Biochemist: The target is an archaeal peptidase C39 domain-containing protein: MNIRLPYFKQENWYTCGPACLRMVLAFFGVTRTESEVKAACGTTELGTTPMQISAAAQKSGLKSTSVKNANIDDLKQEIKEGKPVIALVDSSYLYGGVSGFGHFIVILGFTDEELVYHDPDVSEGKFMKCKLETFNAAWNATRCWMIKIEKE

The starting binder is a nanobody, numbered sequentially along its chain: QVQLVESGGGLVQAGASLRLSCAASGSISDDDEYIMGWYRQAPGKQRELVAAISHNGINTNYADSVKGRFTISRDRAKNMVYLQMNSLKPEDTAVYYCNFFDLEASEDGDSWGQGTQVTVSS

Modelled complex:
């Protein structure tokens, strides 16, 4: 079962964090432009940190925490409870290419073998799928950050 | 709290090379995630990113105006970051600032050096 949330493609090459947060905010009924979310996060050309994303979610009236070195079972539990999860990954594991400073995606669902996500940077980046072992490799490369967001 | 000290600036002729150094000290752990980099500010202009390098030295980013001419590198053991500037042009004239950006910050994660002047004469 996949969590249903709107998809918003990132508007700039460095705004994957704000784009992911924008999608999750919309899921919780909070409508924002990328420019507004970018400002709330303090995003620069170097991107956005996980802690900046959770702080911006809090400013929007939601509960949010960022977890470093999270495990896959905790991530799966959030999804089972109907809560999308923002994850920081090394996208070169997903699509090849050169590793950057990290890339944010929104996790929406899983099976025993696959994970379903929105990727704000990829053309047609909604409801993408990857093998769980591929996600784990990509996620471990960036120290397994997940951002938890929920209603108060 | 991270302290940053730049060195290596000066006056050079167009086409010359310079190497800027930045020494970082303070509370930096091997497990910390951060980006170090160089920004520059010319008179009357905003500070702009020149080059950045990840804490482990693997990932880099360069402004288009300096690609192929400038190289950022680091020495993790000495907590040093370097900017090798080749084929310098008068438009590279600016104060160059070392930057430390804490990837785990929830607010302002930037620490800045005092800056070092680079002047390129024609």
């Amino acid at each position: 079962m996949n969590i249903r949330l709107p998809y918003f493609k990132q508007e700039n090459w460095y705004t994957c964090g704000p784009a992911c947060l924008r999608m999750v905010l919309a899921f919780f009924g909070v409508t924002r432009t990328e420019s507004e979310v970018k400002a709330a996060c303090g995003t620069t050309e170097l991107g956005t940190t996980p802690m900046q994303i959770s702080a911006a979610a809090q400013k929007s009236g939601l509960k949010s925490t960022s977890v470093k070195n999270a495990n896959i079972d905790d991530l799966k539990q959030e999804i089972k409870e109907g809560k999308p999860v923002i994850a920081l990954v090394d996208s070169s594991y997903l699509y090849g290419g050169v590793s950057g400073f990290g890339h944010f995606i929104v996790i929406l669902g899983f099976t025993d073998e696959e994970l379903v996500y929105h990727d704000p940077d990829v053309s047609e980046g909604k409801f993408m799928k990857c093998k769980l072992e591929t996600f784990n490799a990509a996620w471990n490369a960036t120290r397994c950050w997940m951002i938890k967001i929920e209603k108060e | 709290q991270v302290q940053l000290v730049e060195s290596g600036g000066g006056l050079v002729q167009a086409g010359a090379s310079l190497r800027l150094s930045c020494a970082a000290s303070g509370s930096i752990s091997d497990d910390d995630e951060y980006i170090m980099g160089w920004y520059r500010q010319a008179p009357g202009k905003q500070r702009e990113l020149v080059a950045a390098i990840s804490h482990n030295g693997i990932n880099t980013n360069y402004a288009d105006s300096v690609k192929g001419r400038f190289t950022i590198s680091r020495d993790r053991a000495k907590n040093m970051v370097y900017l090798q500037m080749n084929s310098l042009k008068p438009e590279d004239t600016a104060v160059y600032y070392c930057n430390f950006f804490d990837l785990e910050a929830s607010e302002d994660g930037d620490s800045w050096g005092q800056g070092t002047q680079v002047t390129v004469s024609s």

Where does it sit?

Structural biologist: Against the target's loops around L46 and F101, with CDR3 reaching M51, Q52, K68 and W145, and CDR1 meeting R143. Both chains have an F101, so I will specify which. All structures and outcomes here are computed, and none is confirmed by experiment.

Biochemist: The first step makes two substitutions in the binder, D32->H in CDR1 and S106->E in CDR3. What do the old residues touch?

Structural biologist: D32 has no stable contact, and S106 rests on the target's M51. The pair is predicted to diminish binding. No reliable pose emerges, so contacts cannot explain the loss.

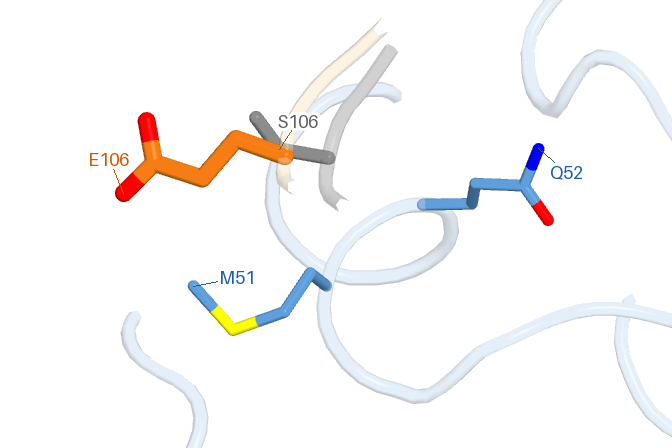
S106->E near the target's M51 and Q52, with the old side chain gray, the new one orange and target residues blue. Only one of the repeated predictions is pictured each time, with dashes for its possible hydrogen bonds; a bond that most other predictions lack is treated as absent in the text.

Biochemist: What about I53->Y in CDR2 with E104->D in CDR3?

Structural biologist: I53 grazes the target's F101, while E104 forms a salt bridge with its K68 and leans on its W145. Predicted binding diminishes sharply, and the pose is uncertain. The shorter aspartate may fall short of its partners, but the bulky tyrosine could equally be responsible.

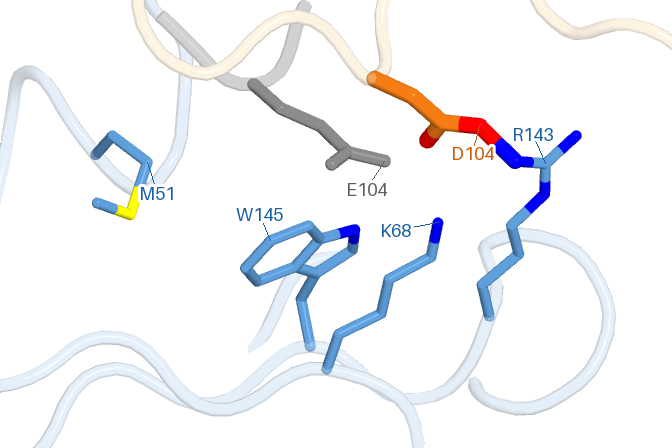
E104->D with the target's M51, K68, R143 and W145.

Biochemist: And D32->H alone?

Structural biologist: D32 has no lasting partner, yet replacing it is predicted to diminish binding, again without a dependable pose. In this background, histidine is a setback even without S106->E.

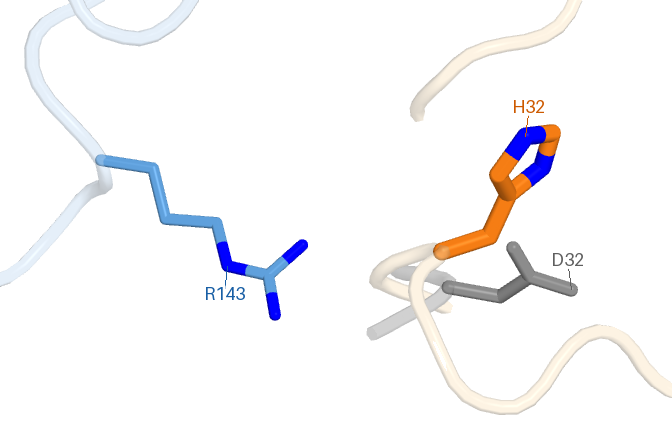
D32->H with the target's R143.

Biochemist: Next come M36->F in CDR1, N59->K in CDR2 and G109->P in CDR3.

Structural biologist: Only N59 engages the target, hydrogen bonding to the backbone of S99 and G100 and lying against G100 and F101. The trio is predicted to boost binding greatly and becomes the running best.

K59 lies along the target's S99 to F101, keeps a hydrogen bond to G100 and forms a salt bridge with D90. P109 meets the target's T49 and Q52, though the binder's E107 loses its backbone bond to Q52. F36 stays out of contact. Lysine's reach and proline's rigidity may both help, but their contributions cannot be separated.

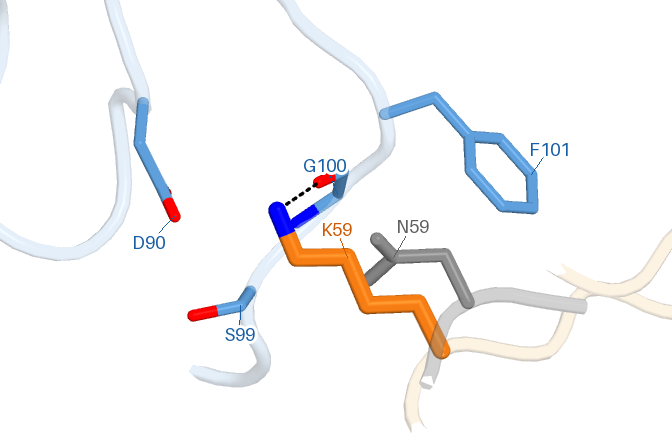
N59->K with the target's D90, S99, G100 and F101.

Biochemist: What happens with E33->T in CDR1 plus S106->E?

Structural biologist: E33 has a salt bridge with the target's R143, and S106 sits against its M51. Together the substitutions are predicted to boost binding, so both carry forward.

T33 only brushes the target's G100, F101 and T142, and E106 its M51. The binder's D32 takes over the bridge to R143, while S54 and I58 gain packing on the target's G100 and V98. K59 loses its D90 bridge and G100 bond. A smaller residue at 33 may let the loops resettle, though neither substitution is isolated.

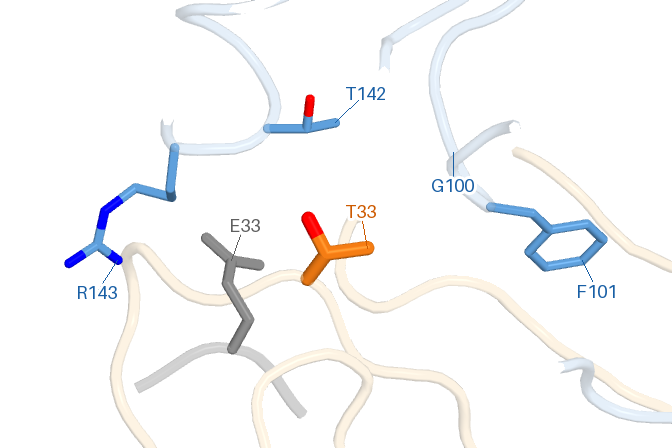
E33->T with the target's G100, F101, T142 and R143.

Biochemist: How about F101->M in the binder's CDR3?

Structural biologist: That ring lies along the target's L46, G47, T48 and T49. A large drop in binding is predicted. Methionine touches the same residues, though the binder's P109 loses T49. A flexible, unbranched chain probably fits this surface less snugly.

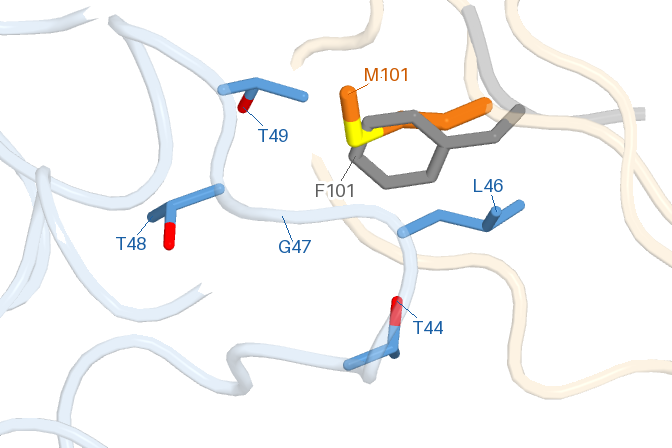
The binder's F101->M with the target's T44 and L46 to T49.

Biochemist: And P109->L?

Structural biologist: P109 rests on the target's T49. Leucine is predicted to diminish binding greatly. It finds no stable contact, and the binder's I35 and L103 lose their packing on the target's L46 and L88. The spread of changes suggests that the binder sits differently.

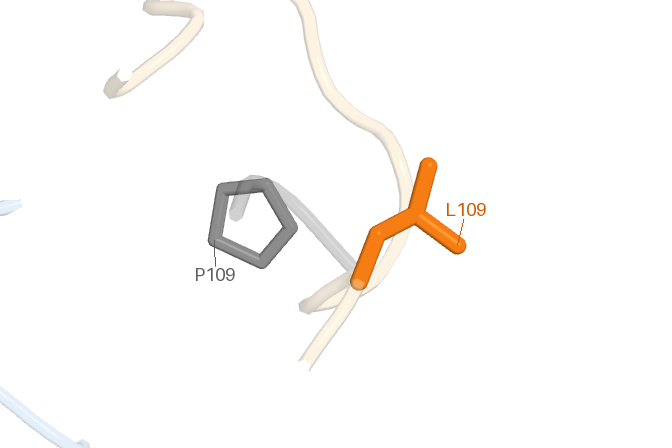
P109->L, with the old binder laid onto the new pose.

Biochemist: What does T60->V do in CDR2?

Structural biologist: T60 just skims the target's F101. Predicted binding is essentially unchanged, and the running best stays. Valine is similar in shape and skims the same residue, so the hydroxyl seems dispensable.

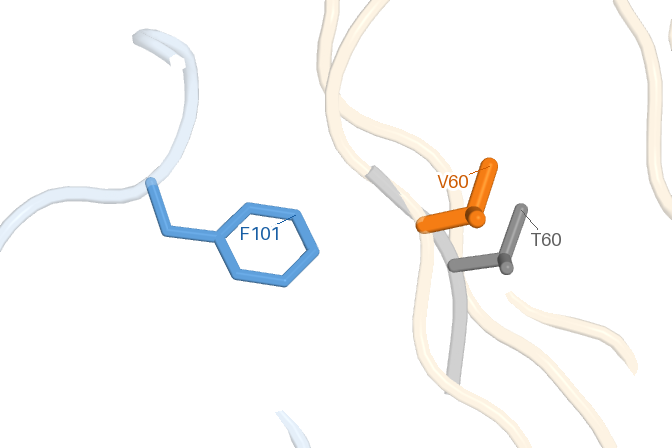
T60->V with the target's F101.

Biochemist: Now I35->L in CDR1 with N61->S in CDR2?

Structural biologist: I35 packs against the target's L46 and F101, and N61 against its W13. These substitutions are predicted to diminish binding severely, leaving no trustworthy pose. Altered branching at 35 or shorter reach at 61 could spoil the packing, but I cannot tell which.

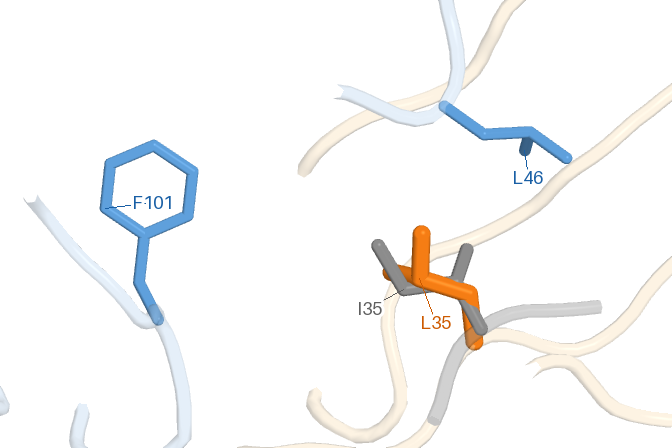
I35->L with the target's L46 and F101.

Biochemist: Suppose the binder takes F101->L and P109->I together.

Structural biologist: The phenylalanine covers the target's L46 to T49, and the proline touches T49. Binding is predicted to stay about level, so neither is adopted. L101 keeps the same partners, while I109 has no steady one. Branched leucine may fill the space better than methionine, and proline is evidently replaceable in this combination. The contacts do not explain why this differs so much from P109->L.

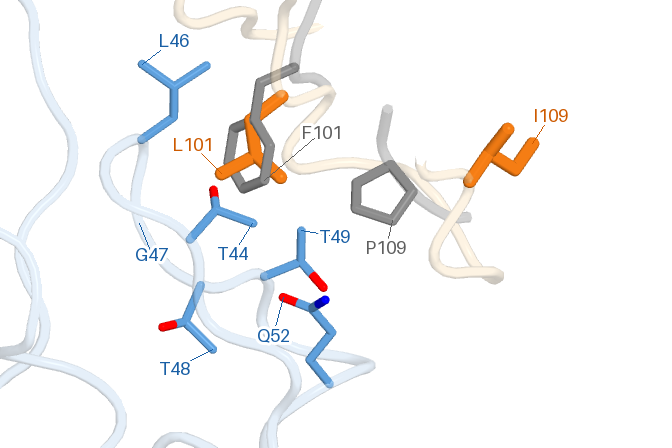
The binder's F101->L and P109->I with the target's T44, L46 to T49 and Q52.

Biochemist: What about D102->S in CDR3?

Structural biologist: D102 makes only glancing contact with the target's T49. Even so, serine is predicted to diminish binding heavily. It grazes T49 too, but a salt bridge to the target's R143 from the binder's E104 gives way to one from D31. Aspartate may help shape CDR3.

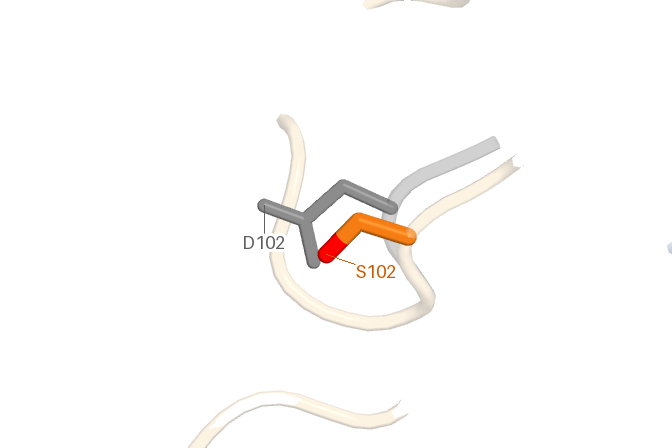
D102->S in the binder.

Biochemist: And D102->N with L103->F?

Structural biologist: D102 brushes the target's T49, and L103 packs against its L88. Here predicted binding diminishes steeply. N102 still brushes T49, whereas F103 leaves L88 and only skims L46 and T48 to P50. Either the missing charge or a poorly fitting ring could account for it.

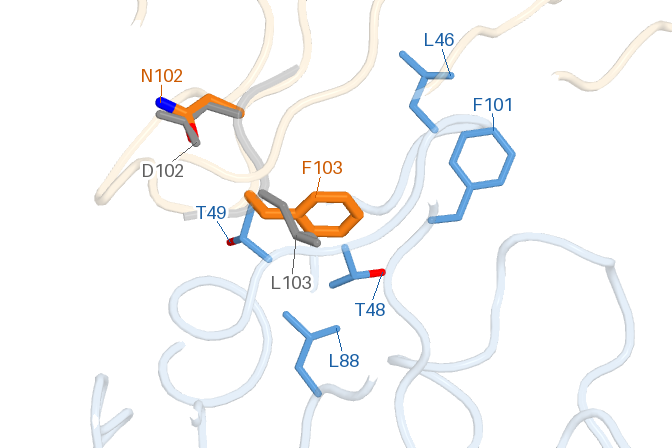
L103->F and D102->N with the target's L46, T48, T49, L88 and F101.

Biochemist: How does K59->V fare?

Structural biologist: K59 currently rests on the target's F101. Valine is predicted to diminish binding, although it touches the whole stretch from V98 to F101. Lysine's length or charge may matter more than the extra contact.

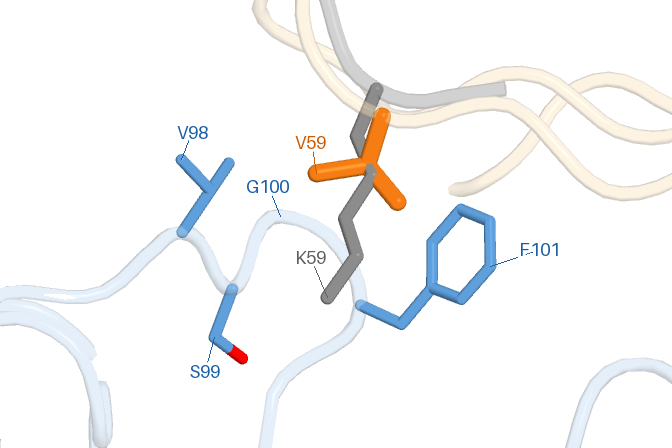
K59->V with the target's V98, S99, G100 and F101.

Biochemist: What does D32->Y do?

Structural biologist: D32 now holds a salt bridge with the target's R143. Tyrosine is predicted to boost binding and joins the running best. It packs against R143, the binder's D31 takes up the bridge, and E104 gains a hydrogen bond to the target's W145. Aromatic rings suit arginine's flat, charged end, so the design probably gains packing while keeping an ion pair.

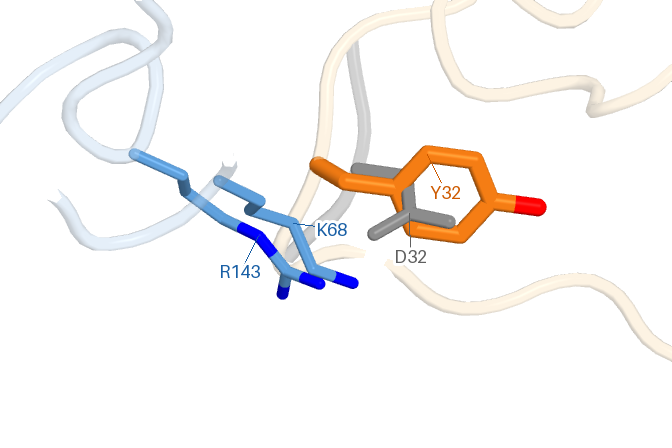
D32->Y with the target's K68 and R143.

Biochemist: Then Y32->H?

Structural biologist: From that tyrosine lying against the target's R143, the move to histidine brings a further predicted boost in binding, and it is kept. H32 hydrogen bonds to the target's K68, and T33 to R143, although the D31–R143 and E104–K68 bridges go.

Histidine was unfavorable in the starting design, so its value appears to depend on the intervening substitutions, perhaps the neighboring T33.

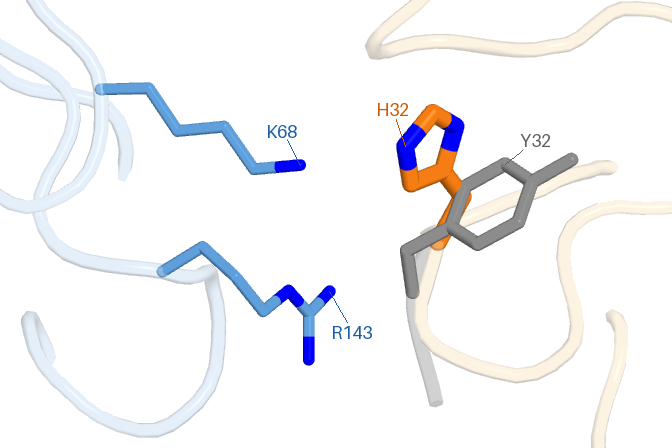
Y32->H with the target's K68 and R143.

Biochemist: What about T33->S?

Structural biologist: T33 has that hydrogen bond to the target's R143. Removing its methyl group is predicted to diminish binding greatly. Serine hardly reaches R143, and the binder's E104 loses its bond to W145 while regaining the K68 bridge. Threonine's branch may hold the hydroxyl in position.

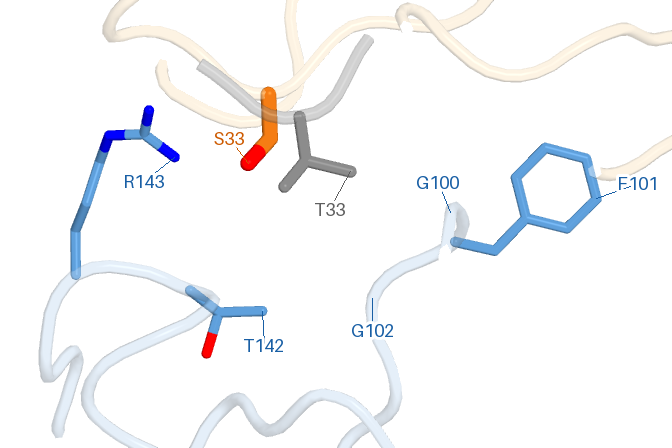
T33->S with the target's G100, F101, G102, T142 and R143.

Biochemist: And F101->E in the binder?

Structural biologist: The ring still covers the target's L46 to T49. With glutamate, predicted binding diminishes drastically and no reliable pose remains. Burying a charge against this uncharged stretch is probably costly.

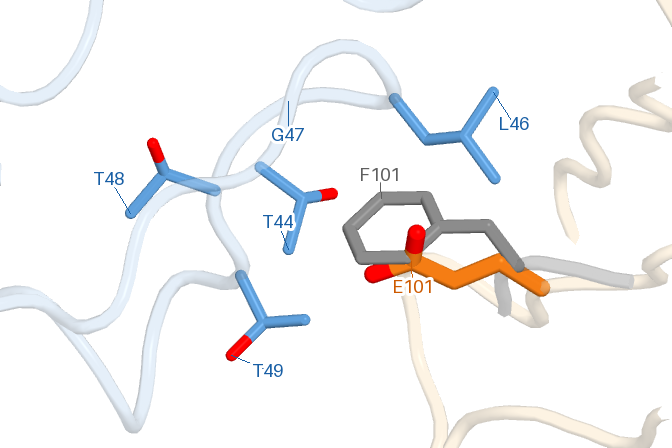
The binder's F101->E with the target's T44 and L46 to T49.

Biochemist: What of S54->T with N61->R in CDR2?

Structural biologist: S54 sits against the target's G100 and F101, and N61 against its W13 and F101. The pair is predicted to diminish binding. Both new residues keep those partners, but the binder's F101 loses the target's T48. Added bulk at either position may nudge the binder out of place.

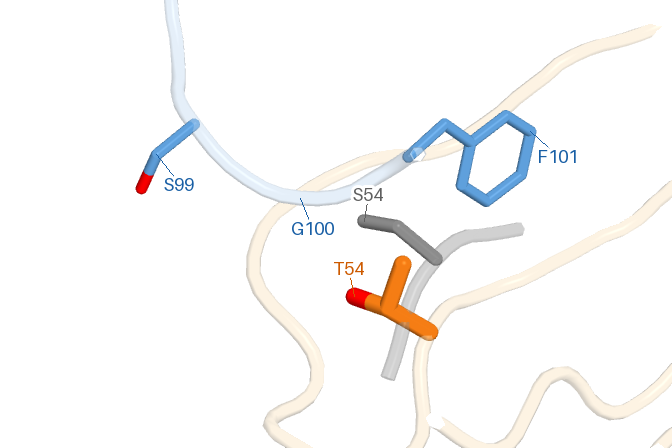
S54->T with the target's S99, G100 and F101.

Biochemist: Which design is best overall?

Structural biologist: The one carrying D32->H, E33->T, M36->F, N59->K, S106->E and G109->P. Its modelled interface is confident, and its predicted binding is far better than at the start: QVQLVESGGGLVQAGASLRLSCAASGSISDDHTYIFGWYRQAPGKQRELVAAISHNGIKTNYADSVKGRFTISRDRAKNMVYLQMNSLKPEDTAVYYCNFFDLEAEEDPDSWGQGTQVTVSS

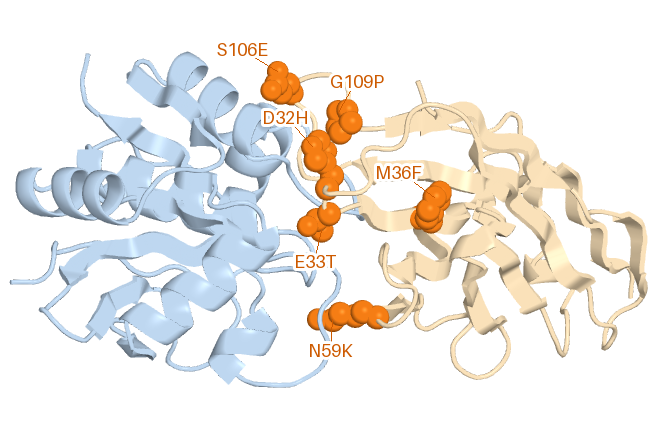
The final complex, with the target pale blue, the binder pale orange and side chains that differ from the start as orange spheres.

Biochemist: So what does this target want from a binder?

Structural biologist: The predictions favor close hydrophobic packing on its loops. The binder's F101 covers the target's L46 to T49, with leucine tolerated there alongside I109. The binder's I35 meets the target's L46 and F101, L103 meets L88, and P109 meets T49. Along the target's V98 to F101, they favor a long lysine at binder position 59, with compact S54 and N61 nearby.

The target's K68, R143 and W145 suit well-placed polar partners: threonine at binder position 33, glutamate at 104 and, once the other substitutions are present, histidine at 32. The binder's D102 is worth keeping despite its slight contact.

The predictions argue against methionine or glutamate at binder position 101, serine at 33 or 102, valine at 59 and leucine at 109. Even a conservative substitution can be costly here, and touching more target residues does not guarantee better predicted binding.